# Designing a minibinder for an Enterococcaceae DNA-deoxyinosine glycosylase

The target is DNA-deoxyinosine glycosylase from Enterococcaceae.

Target sequence: MKKGLDPIFNQDTNILVLGSAPSEQSLKKQQYYGNNGNQFWKMLFNYYNVPFETDYNKRVNFLLDHHIGLWDVYHLFEREGSLDTSFKTVELNDFSQILTQADIKLIITNGKKAYDEVINNQLFPEIKIVPCISTSGAANGQMEKRKMQWEEALEMVDKEF

Starting binder: DRAARIRRAMRRLRAQFRRESAALYKRYFANGGGNLRKYARQDQRLRKRFRRRFRRLRRRLRQ

The predicted pose of the binder on its target:
Amino acid sequence: MKKGLDPIFNQDTNILVLGSAPSEQSLKKQQYYGNNGNQFWKMLFNYYNVPFETDYNKRVNFLLDHHIGLWDVYHLFEREGSLDTSFKTVELNDFSQILTQADIKLIITNGKKAYDEVINNQLFPEIKIVPCISTSGAANGQMEKRKMQWEEALEMVDKEF
Amino acid sequence: DRAARIRRAMRRLRAQFRRESAALYKRYFANGGGNLRKYARQDQRLRKRFRRRFRRLRRRLRQ
């Protein structure tokens, strides 16, 4: 059994980006989306049209300044490798922790596994869910479509908050 | 027997919800993901309808 990362948020967070579980490299680094092929951070900085930040803690501060938090669906999990299709045993995080401390208005699911868990287990029943193609390198064959989806999701946030 | 019938109805409702959710997801993503706002509204309505129906069955199960 492996343990997922702690959530990143503060009291001003209104948007939660929710994946399924961290990759092995992300666990090793203890950093969200820390594997080399993942496009989340590059996409985020490109969307806001600012220079990419190489320091992880500064990237997290930038994210929080834009009222965006990070977490995953799985608290405990057993997986063969790092692919979302290889999960064996899972325990979900307790989302009351974040919902009682921040006014979360939108959930963006990063990848289909996270989306399926949210829908099938009725997570966040009162909050809008926006599914996006995974930022994982495994989904890089859909780069243009993924870019458009994430930009649309972030644009929705900017216009409504 | 009564409880078993209600539990079967709850399982069927979950299966229906999963099918409808999957169909909604496919319609949006099969065409390149346009109109995310419309998807979000339809998804929210579908989830609310399911919750209402499911709570009704759960209440009946307790009776």
């Amino acid at each position: 059994m492996k343990k997922g990362l702690d959530p990143i948020f503060n009291q001003d967070t209104n948007i939660l980006v929710l994946g399924s579980a961290p990759s092995e490299q992300s666990l090793k680094k203890q950093q969200y989306y820390g594997n080399n092929g993942n496009q989340f951070w590059k996409m985020l900085f490109n969307y806001y049209n600012v220079p990419f930040e190489t320091d992880y803690n500064k990237r997290v501060n930038f994210l929080l300044d834009h009222h965006i938090g990070l977490w995953d669906v799985y608290h405990l999990f057993e997986r063969e490798g790092s692919l979302d299709t290889s999960f064996k045993t899972v325990e979900l995080n307790d989302f009351s922790q974040i919902l009682t401390q921040a006014d979360i208005k939108l959930i963006i699911t990063n990848g289909k596994k996270a989306y399926d868990e949210v829908i099938n287990n009725q997570l966040f029943p009162e909050i809008k869910i926006v599914p996006c193609i995974s930022t994982s390198g495994a989904a890089n064959g859909q780069m243009e479509k993924r870019k458009m989806q994430w930009e649309e999701a972030l644009e929705m946030v900017d216009k409504e908050f | 027997d009564r409880a078993a019938r209600i539990r079967r109805a709850m399982r069927r409702l979950r299966a229906q919800f999963r099918r409808e959710s999957a169909a909604l997801y496919k319609r949006y993503f099969a065409n390149g993901g346009g109109n995310l706002r419309k998807y979000a509204r339809q998804d929210q309505r579908l989830r609310k309808r399911f919750r209402r129906r499911f709570r009704r069955l759960r209440r009946r199960l307790r009776q």

Every structure and effect described here is a model's prediction, and none has been tested experimentally.

## Step 1: R47Q

Q: R47, in the binder's second helix, hydrogen-bonds to the target's loop backbone at F124 and I127 and rests against I129. What does R47Q do to the strength of the complex?

A: It is predicted to weaken it, so the starting design remains the running best. The variant has no reliable placement on the target. In this setting, the shorter, neutral glutamine may not make up for arginine's hydrogen bonds.

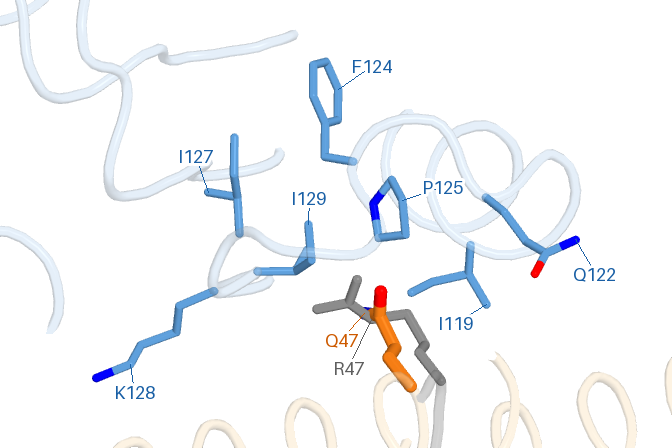
R47Q beside target F124, I127 and I129, with the old side chain gray, the new one orange and target residues blue. Only one of the repeated predictions is pictured each time, with dashes for its possible hydrogen bonds; the description keeps to bonds found in a majority of the models.

## Step 2: G34S

Q: G34, in the loop between the binder's helices, grazes target E152. How does G34S alter the way the binder recognises the target?

A: Predicted recognition improves, and G34S is carried forward. Serine brushes target Q149 and E152, while binder F50 loses touch with target Q122. These contacts hardly explain the gain; serine may steady the loop.

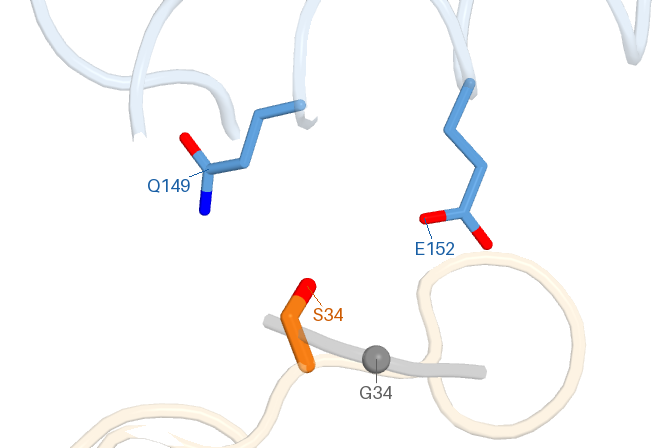
G34S near target Q149 and E152.

## Step 3: R18E/Q44E

Q: Binder R18, in the first helix, lightly touches target N120, and Q44, in the second, skims target E126 and K128. Does binding get worse or better with R18E/Q44E?

A: Much worse, the model predicts, and both changes are dropped. No dependable binding position emerges. Added negative charge near target E126 could contribute, but neither change is tested alone.

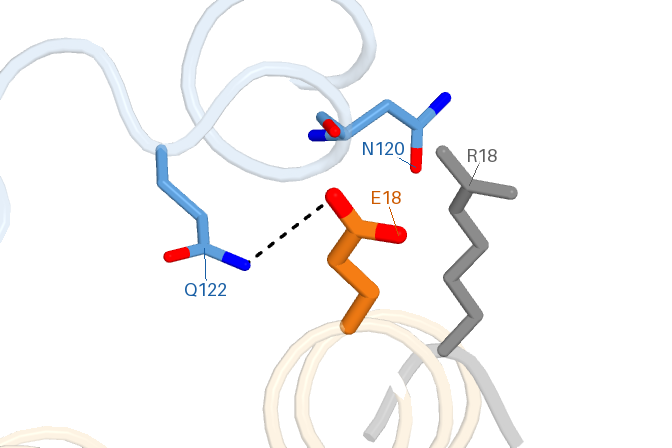
R18E near target N120 and Q122.

## Step 4: R47L/R51H

Q: Binder R47 hydrogen-bonds to the target backbone at F124, P125 and I127. One turn along, R51 lies against target P125, bonds to its backbone and forms a salt bridge with E126. I only have budget for variants that improve binding. Does R47L/R51H qualify?

A: It doesn't; predicted binding falls sharply, and the running best stands. The model cannot settle on a complex. Leucine's side chain cannot hydrogen-bond and histidine is mostly uncharged, so the pair probably loosens the hold on this loop.

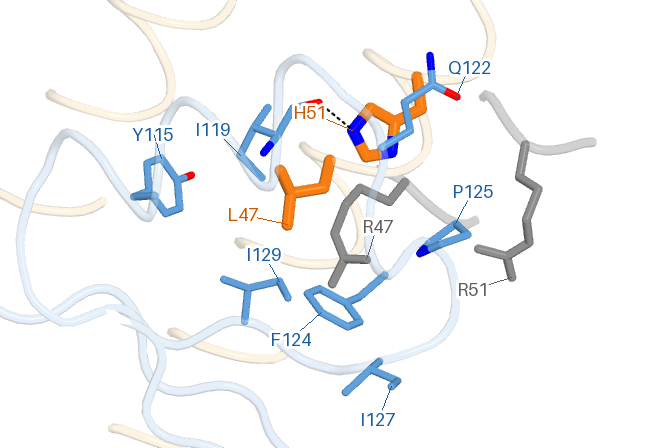
R47L/R51H beside target F124, P125 and I127.

## Step 5: Y28W/R41E/R51H

Q: Binder Y28, in the first helix, and R41, in the second, have no lasting target contacts, while R51 engages target P125 and E126. Is Y28W/R41E/R51H worth pursuing for binding?

A: Yes, it is predicted to bind better and becomes the running best. W28 settles on target P131 as binder F29 leaves it. E41 grazes target K128, and H51 stays against P125 without the salt bridge. Binder D43 gains a hydrogen bond to target Y115, and R47 trades its bond to the backbone of target P125 for one to L123. Tryptophan's broad ring plausibly suits proline, but the credit belongs to the trio.

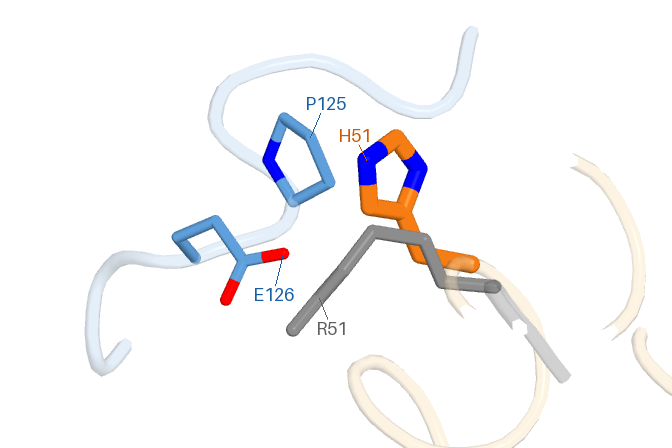
R51H beside target P125 and E126.

## Step 6: R14K

Q: R14, in the binder's first helix, only just reaches target Q122. Is R14K harmful or helpful to the complex?

A: Neither; it is roughly neutral in the prediction, and R14 stays. Lysine keeps the positive charge and the faint contact, which probably leaves little to tell them apart.

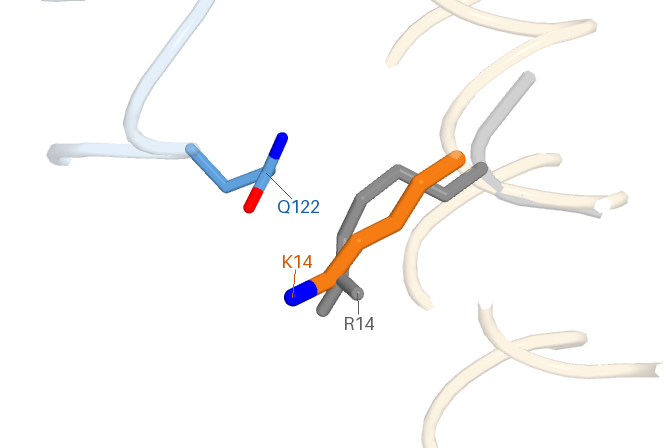
R14K near target Q122.

## Step 7: Y25N/L36E

Q: Y25, in the binder's first helix, leans on target K112 and Y115. L36, in the second, nestles among target V130, P131, Q149 and E152. What does Y25N/L36E do to the strength of the complex?

A: It is expected to weaken it greatly and is discarded. The binder's placement becomes uncertain. Losing an aromatic ring and putting an acid beside target E152 could each be costly.

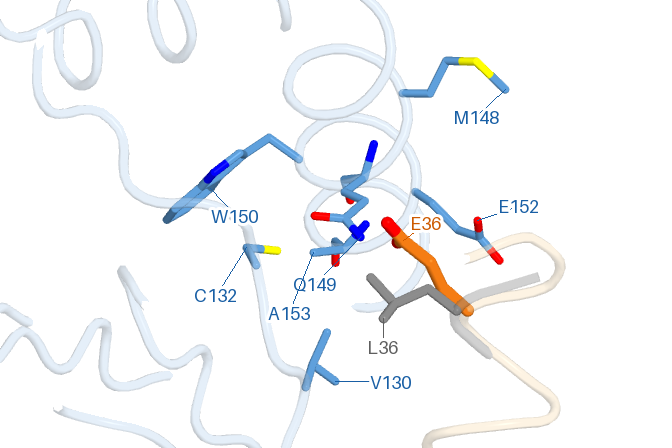
L36E, overlaid on the earlier design's pose, among target V130, Q149, E152 and A153.

## Step 8: F17P/H51D/R55Y

Q: F17, in the binder's first helix, covers target I119. In the second, H51 meets target P125 and R55 brushes E126. How does F17P/H51D/R55Y alter recognition of the target?

A: Predicted recognition worsens, so the running best is unchanged. P17 merely grazes target Q122, D51 stays on P125 but brings negative charge near E126, and Y55 finds no regular partner. Binder E41 gains a salt bridge to target K128, while D43 loses its bond to Y115. Charge repulsion, lost nonpolar contact and proline's strain on a helix may all contribute.

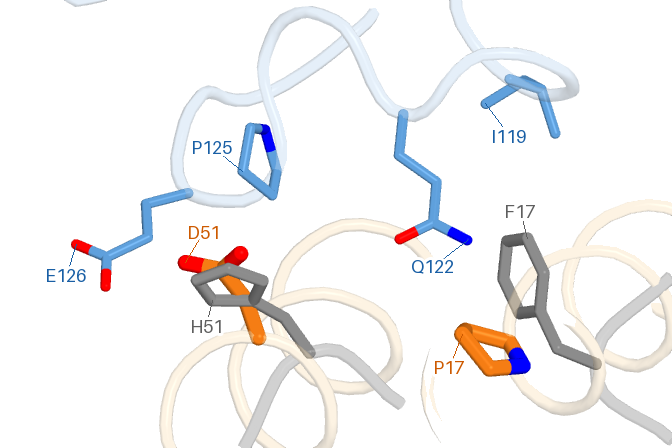
H51D/F17P with target I119, Q122, P125 and E126.

## Step 9: A40Q

Q: A40, in the binder's second helix, sits against target K128. Can you tell me whether binding gets worse or better with A40Q?

A: Far worse, by prediction, and alanine stays. No convincing complex forms in the model. The helix probably lies too close to the target here to fit a longer side chain.

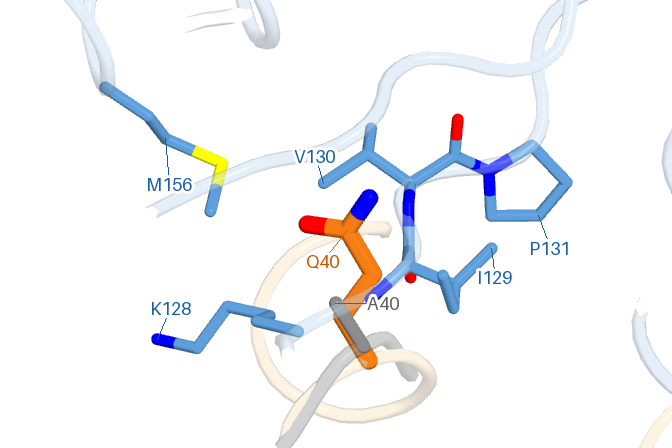
A40Q, overlaid on the earlier design's pose, near target K128, V130 and M156.

## Step 10: R47E

Q: Binder R47 now hydrogen-bonds to the target backbone at L123, F124 and I127 and contacts I129. On a budget limited to improvements, does R47E qualify?

A: It doesn't; computed binding drops steeply, and the change is rejected. The binding position is unresolved. Backbone carbonyls need hydrogen-bond donors, and glutamate likely offers them only repulsion.

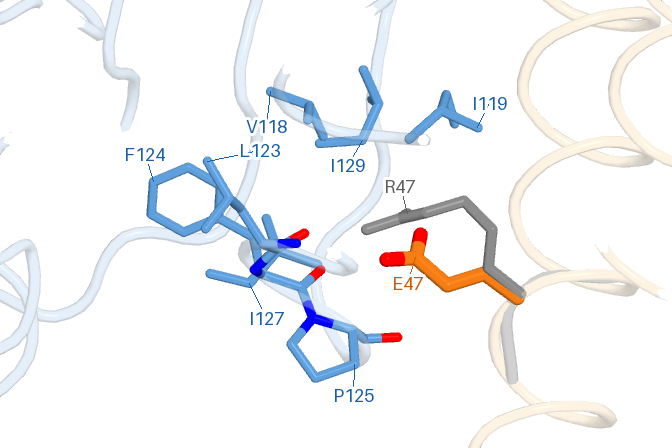
R47E, overlaid on the earlier design's pose, near target L123, F124 and I127.

## Step 11: R47L

Q: With binder R47 still holding that stretch of target backbone, is R47L alone worth pursuing?

A: No, it is predicted to bind far worse, and the running best stands. Again the model finds no trustworthy arrangement. Nonpolar bulk apparently cannot replace a donor here, which could also account for step 4.

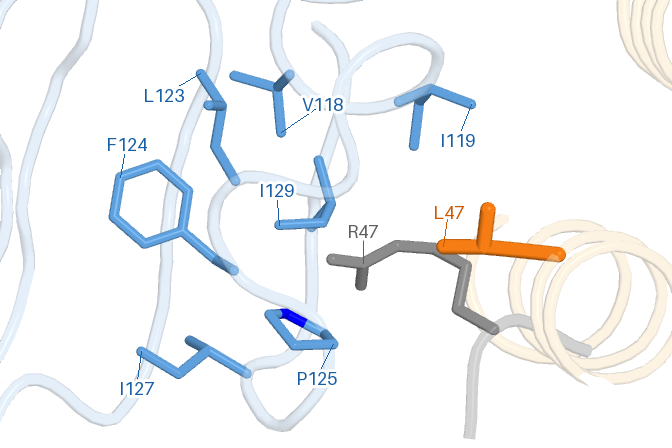
R47L near target L123, F124, I127 and I129.

## Step 12: Q44F

Q: Binder Q44 now rests against target K128. Is Q44F harmful or helpful to the complex?

A: Helpful, according to the model, and it joins the running best. The ring spreads over target E126, I127 and K128, although binder R47 loses its bond to target L123. Phenylalanine probably gains by covering the loop and the nonpolar stems of its charged side chains.

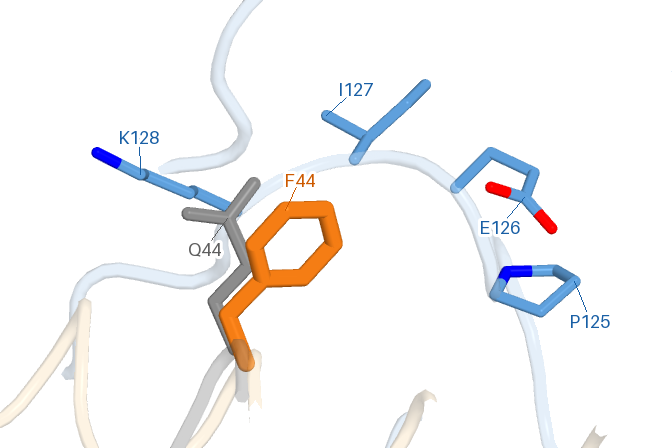
Q44F against target E126, I127 and K128.

## Step 13: Y39F/R47Q

Q: Y39, in the binder's second helix, hydrogen-bonds to target Y115 and lies on P131. R47 touches target I119 and I129 and bonds to the backbone at F124 and I127. What does Y39F/R47Q do to the strength of the complex?

A: It is predicted to strengthen it, and both changes are kept. F39 stays on P131 without the hydrogen bond. Q47 lies against target Q122 and P125 and still bonds to the I127 backbone, while binder G33 gains a backbone hydrogen bond to target Q149. Unlike leucine or glutamate, glutamine remains a donor. The contrast with step 1 suggests that its value depends on Y39F or the changes adopted earlier.

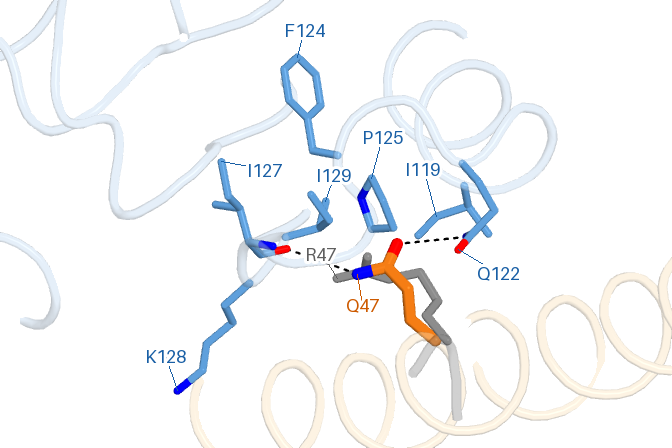
R47Q beside target Q122, P125 and I127.

## Step 14: L36F

Q: Binder L36 fits among target V130, P131, Q149, E152 and A153, and its backbone bonds to E152. How does L36F alter recognition?

A: Predicted recognition worsens markedly, so leucine stays. F36 keeps the backbone bond and reaches target C132, but loses P131 and A153. Contacts along the binder's first helix also rearrange, suggesting that the larger ring shifts the whole binder.

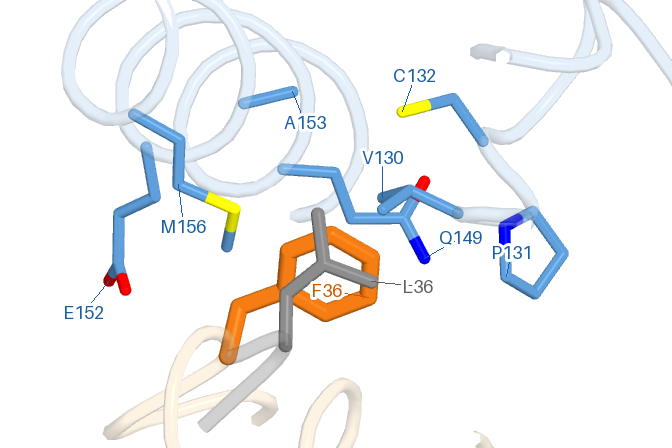
L36F among target V130, P131, C132, E152 and A153.

## Step 15: A40L

Q: Binder A40 still sits against target K128. Does binding get worse or better with A40L?

A: Much worse, most likely, and the prediction leaves the running best in place. Leucine meets target V130 and M156 instead. Binder L36 loses target P131 and Q149, and G33 loses its hydrogen bond. As with glutamine, the extra bulk seems to disturb a close fit.

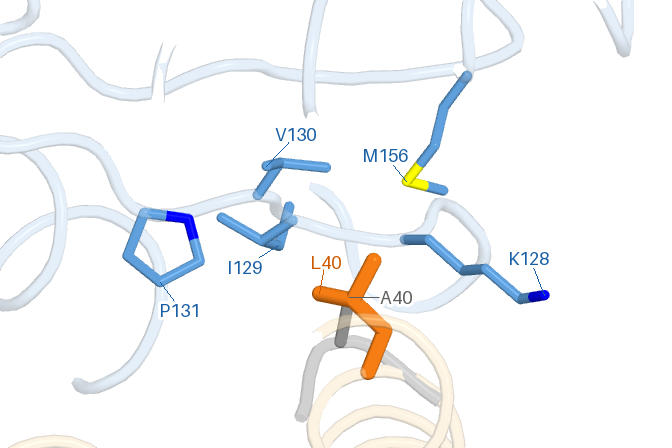
A40L near target K128, V130 and M156.

## Step 16: F17Y/A40L/K48L

Q: Binder F17 contacts target I119 and Q122, A40 meets K128, and K48, in the second helix, skims P125. Does F17Y/A40L/K48L qualify as an improvement worth my budget?

A: It doesn't; predicted binding plunges, and all three changes are dropped. The model cannot place the binder with any certainty. A40L may be enough to explain this, leaving the other two changes unjudged.

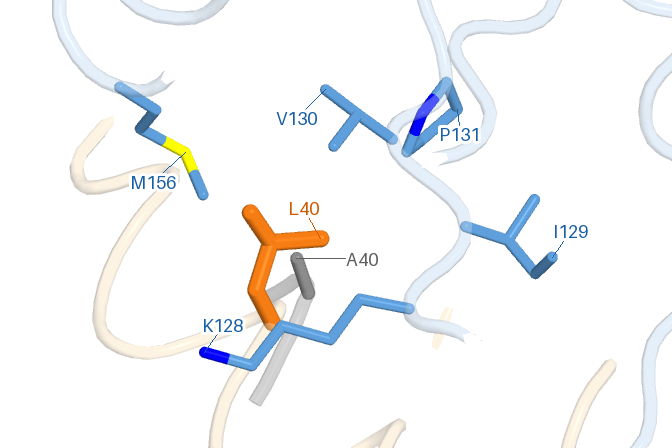
A40L beside target K128, V130 and M156.

## What this target wants from a binder

The best design overall comes from step 13. It carries Y28W/G34S/Y39F/R41E/Q44F/R47Q/R51H and is predicted to bind far better than the start, with a confidently modelled interface.

Final binder: DRAARIRRAMRRLRAQFRRESAALYKRWFANGGSNLRKFAEQDFRLQKRFHRRFRRLRRRLRQ

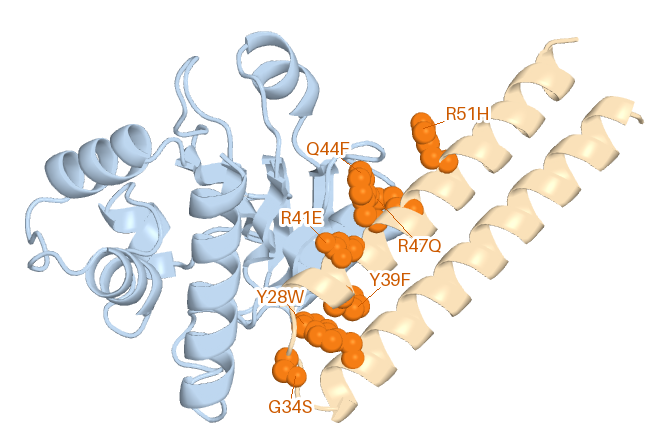
The final complex, with the target pale blue, the binder pale orange and side chains that differ from the start as orange spheres.

The predictions favor aromatic cover for the target's exposed nonpolar surface: binder Y25, W28 and F39 around target P131, and F17 on I119, though none of these is tested alone. Single changes support phenylalanine at binder position 44, over target E126 to K128, and serine at 34.

Where the fit is close, the predictions favor leucine at 36 and a small alanine at 40. Position 47 needs a hydrogen-bond donor for the target's loop backbone, with glutamine favored over arginine only in the later design, alongside F39. Around these positions, binder D43 bonds to target Y115, while R37 and R55 form salt bridges with target E160 and E126.

The predictions argue against extra bulk at 36 or 40 and against leucine or glutamate at 47. Less certainly, since the evidence comes from combined changes, they discourage proline at 17 and acids facing target E126 or E152.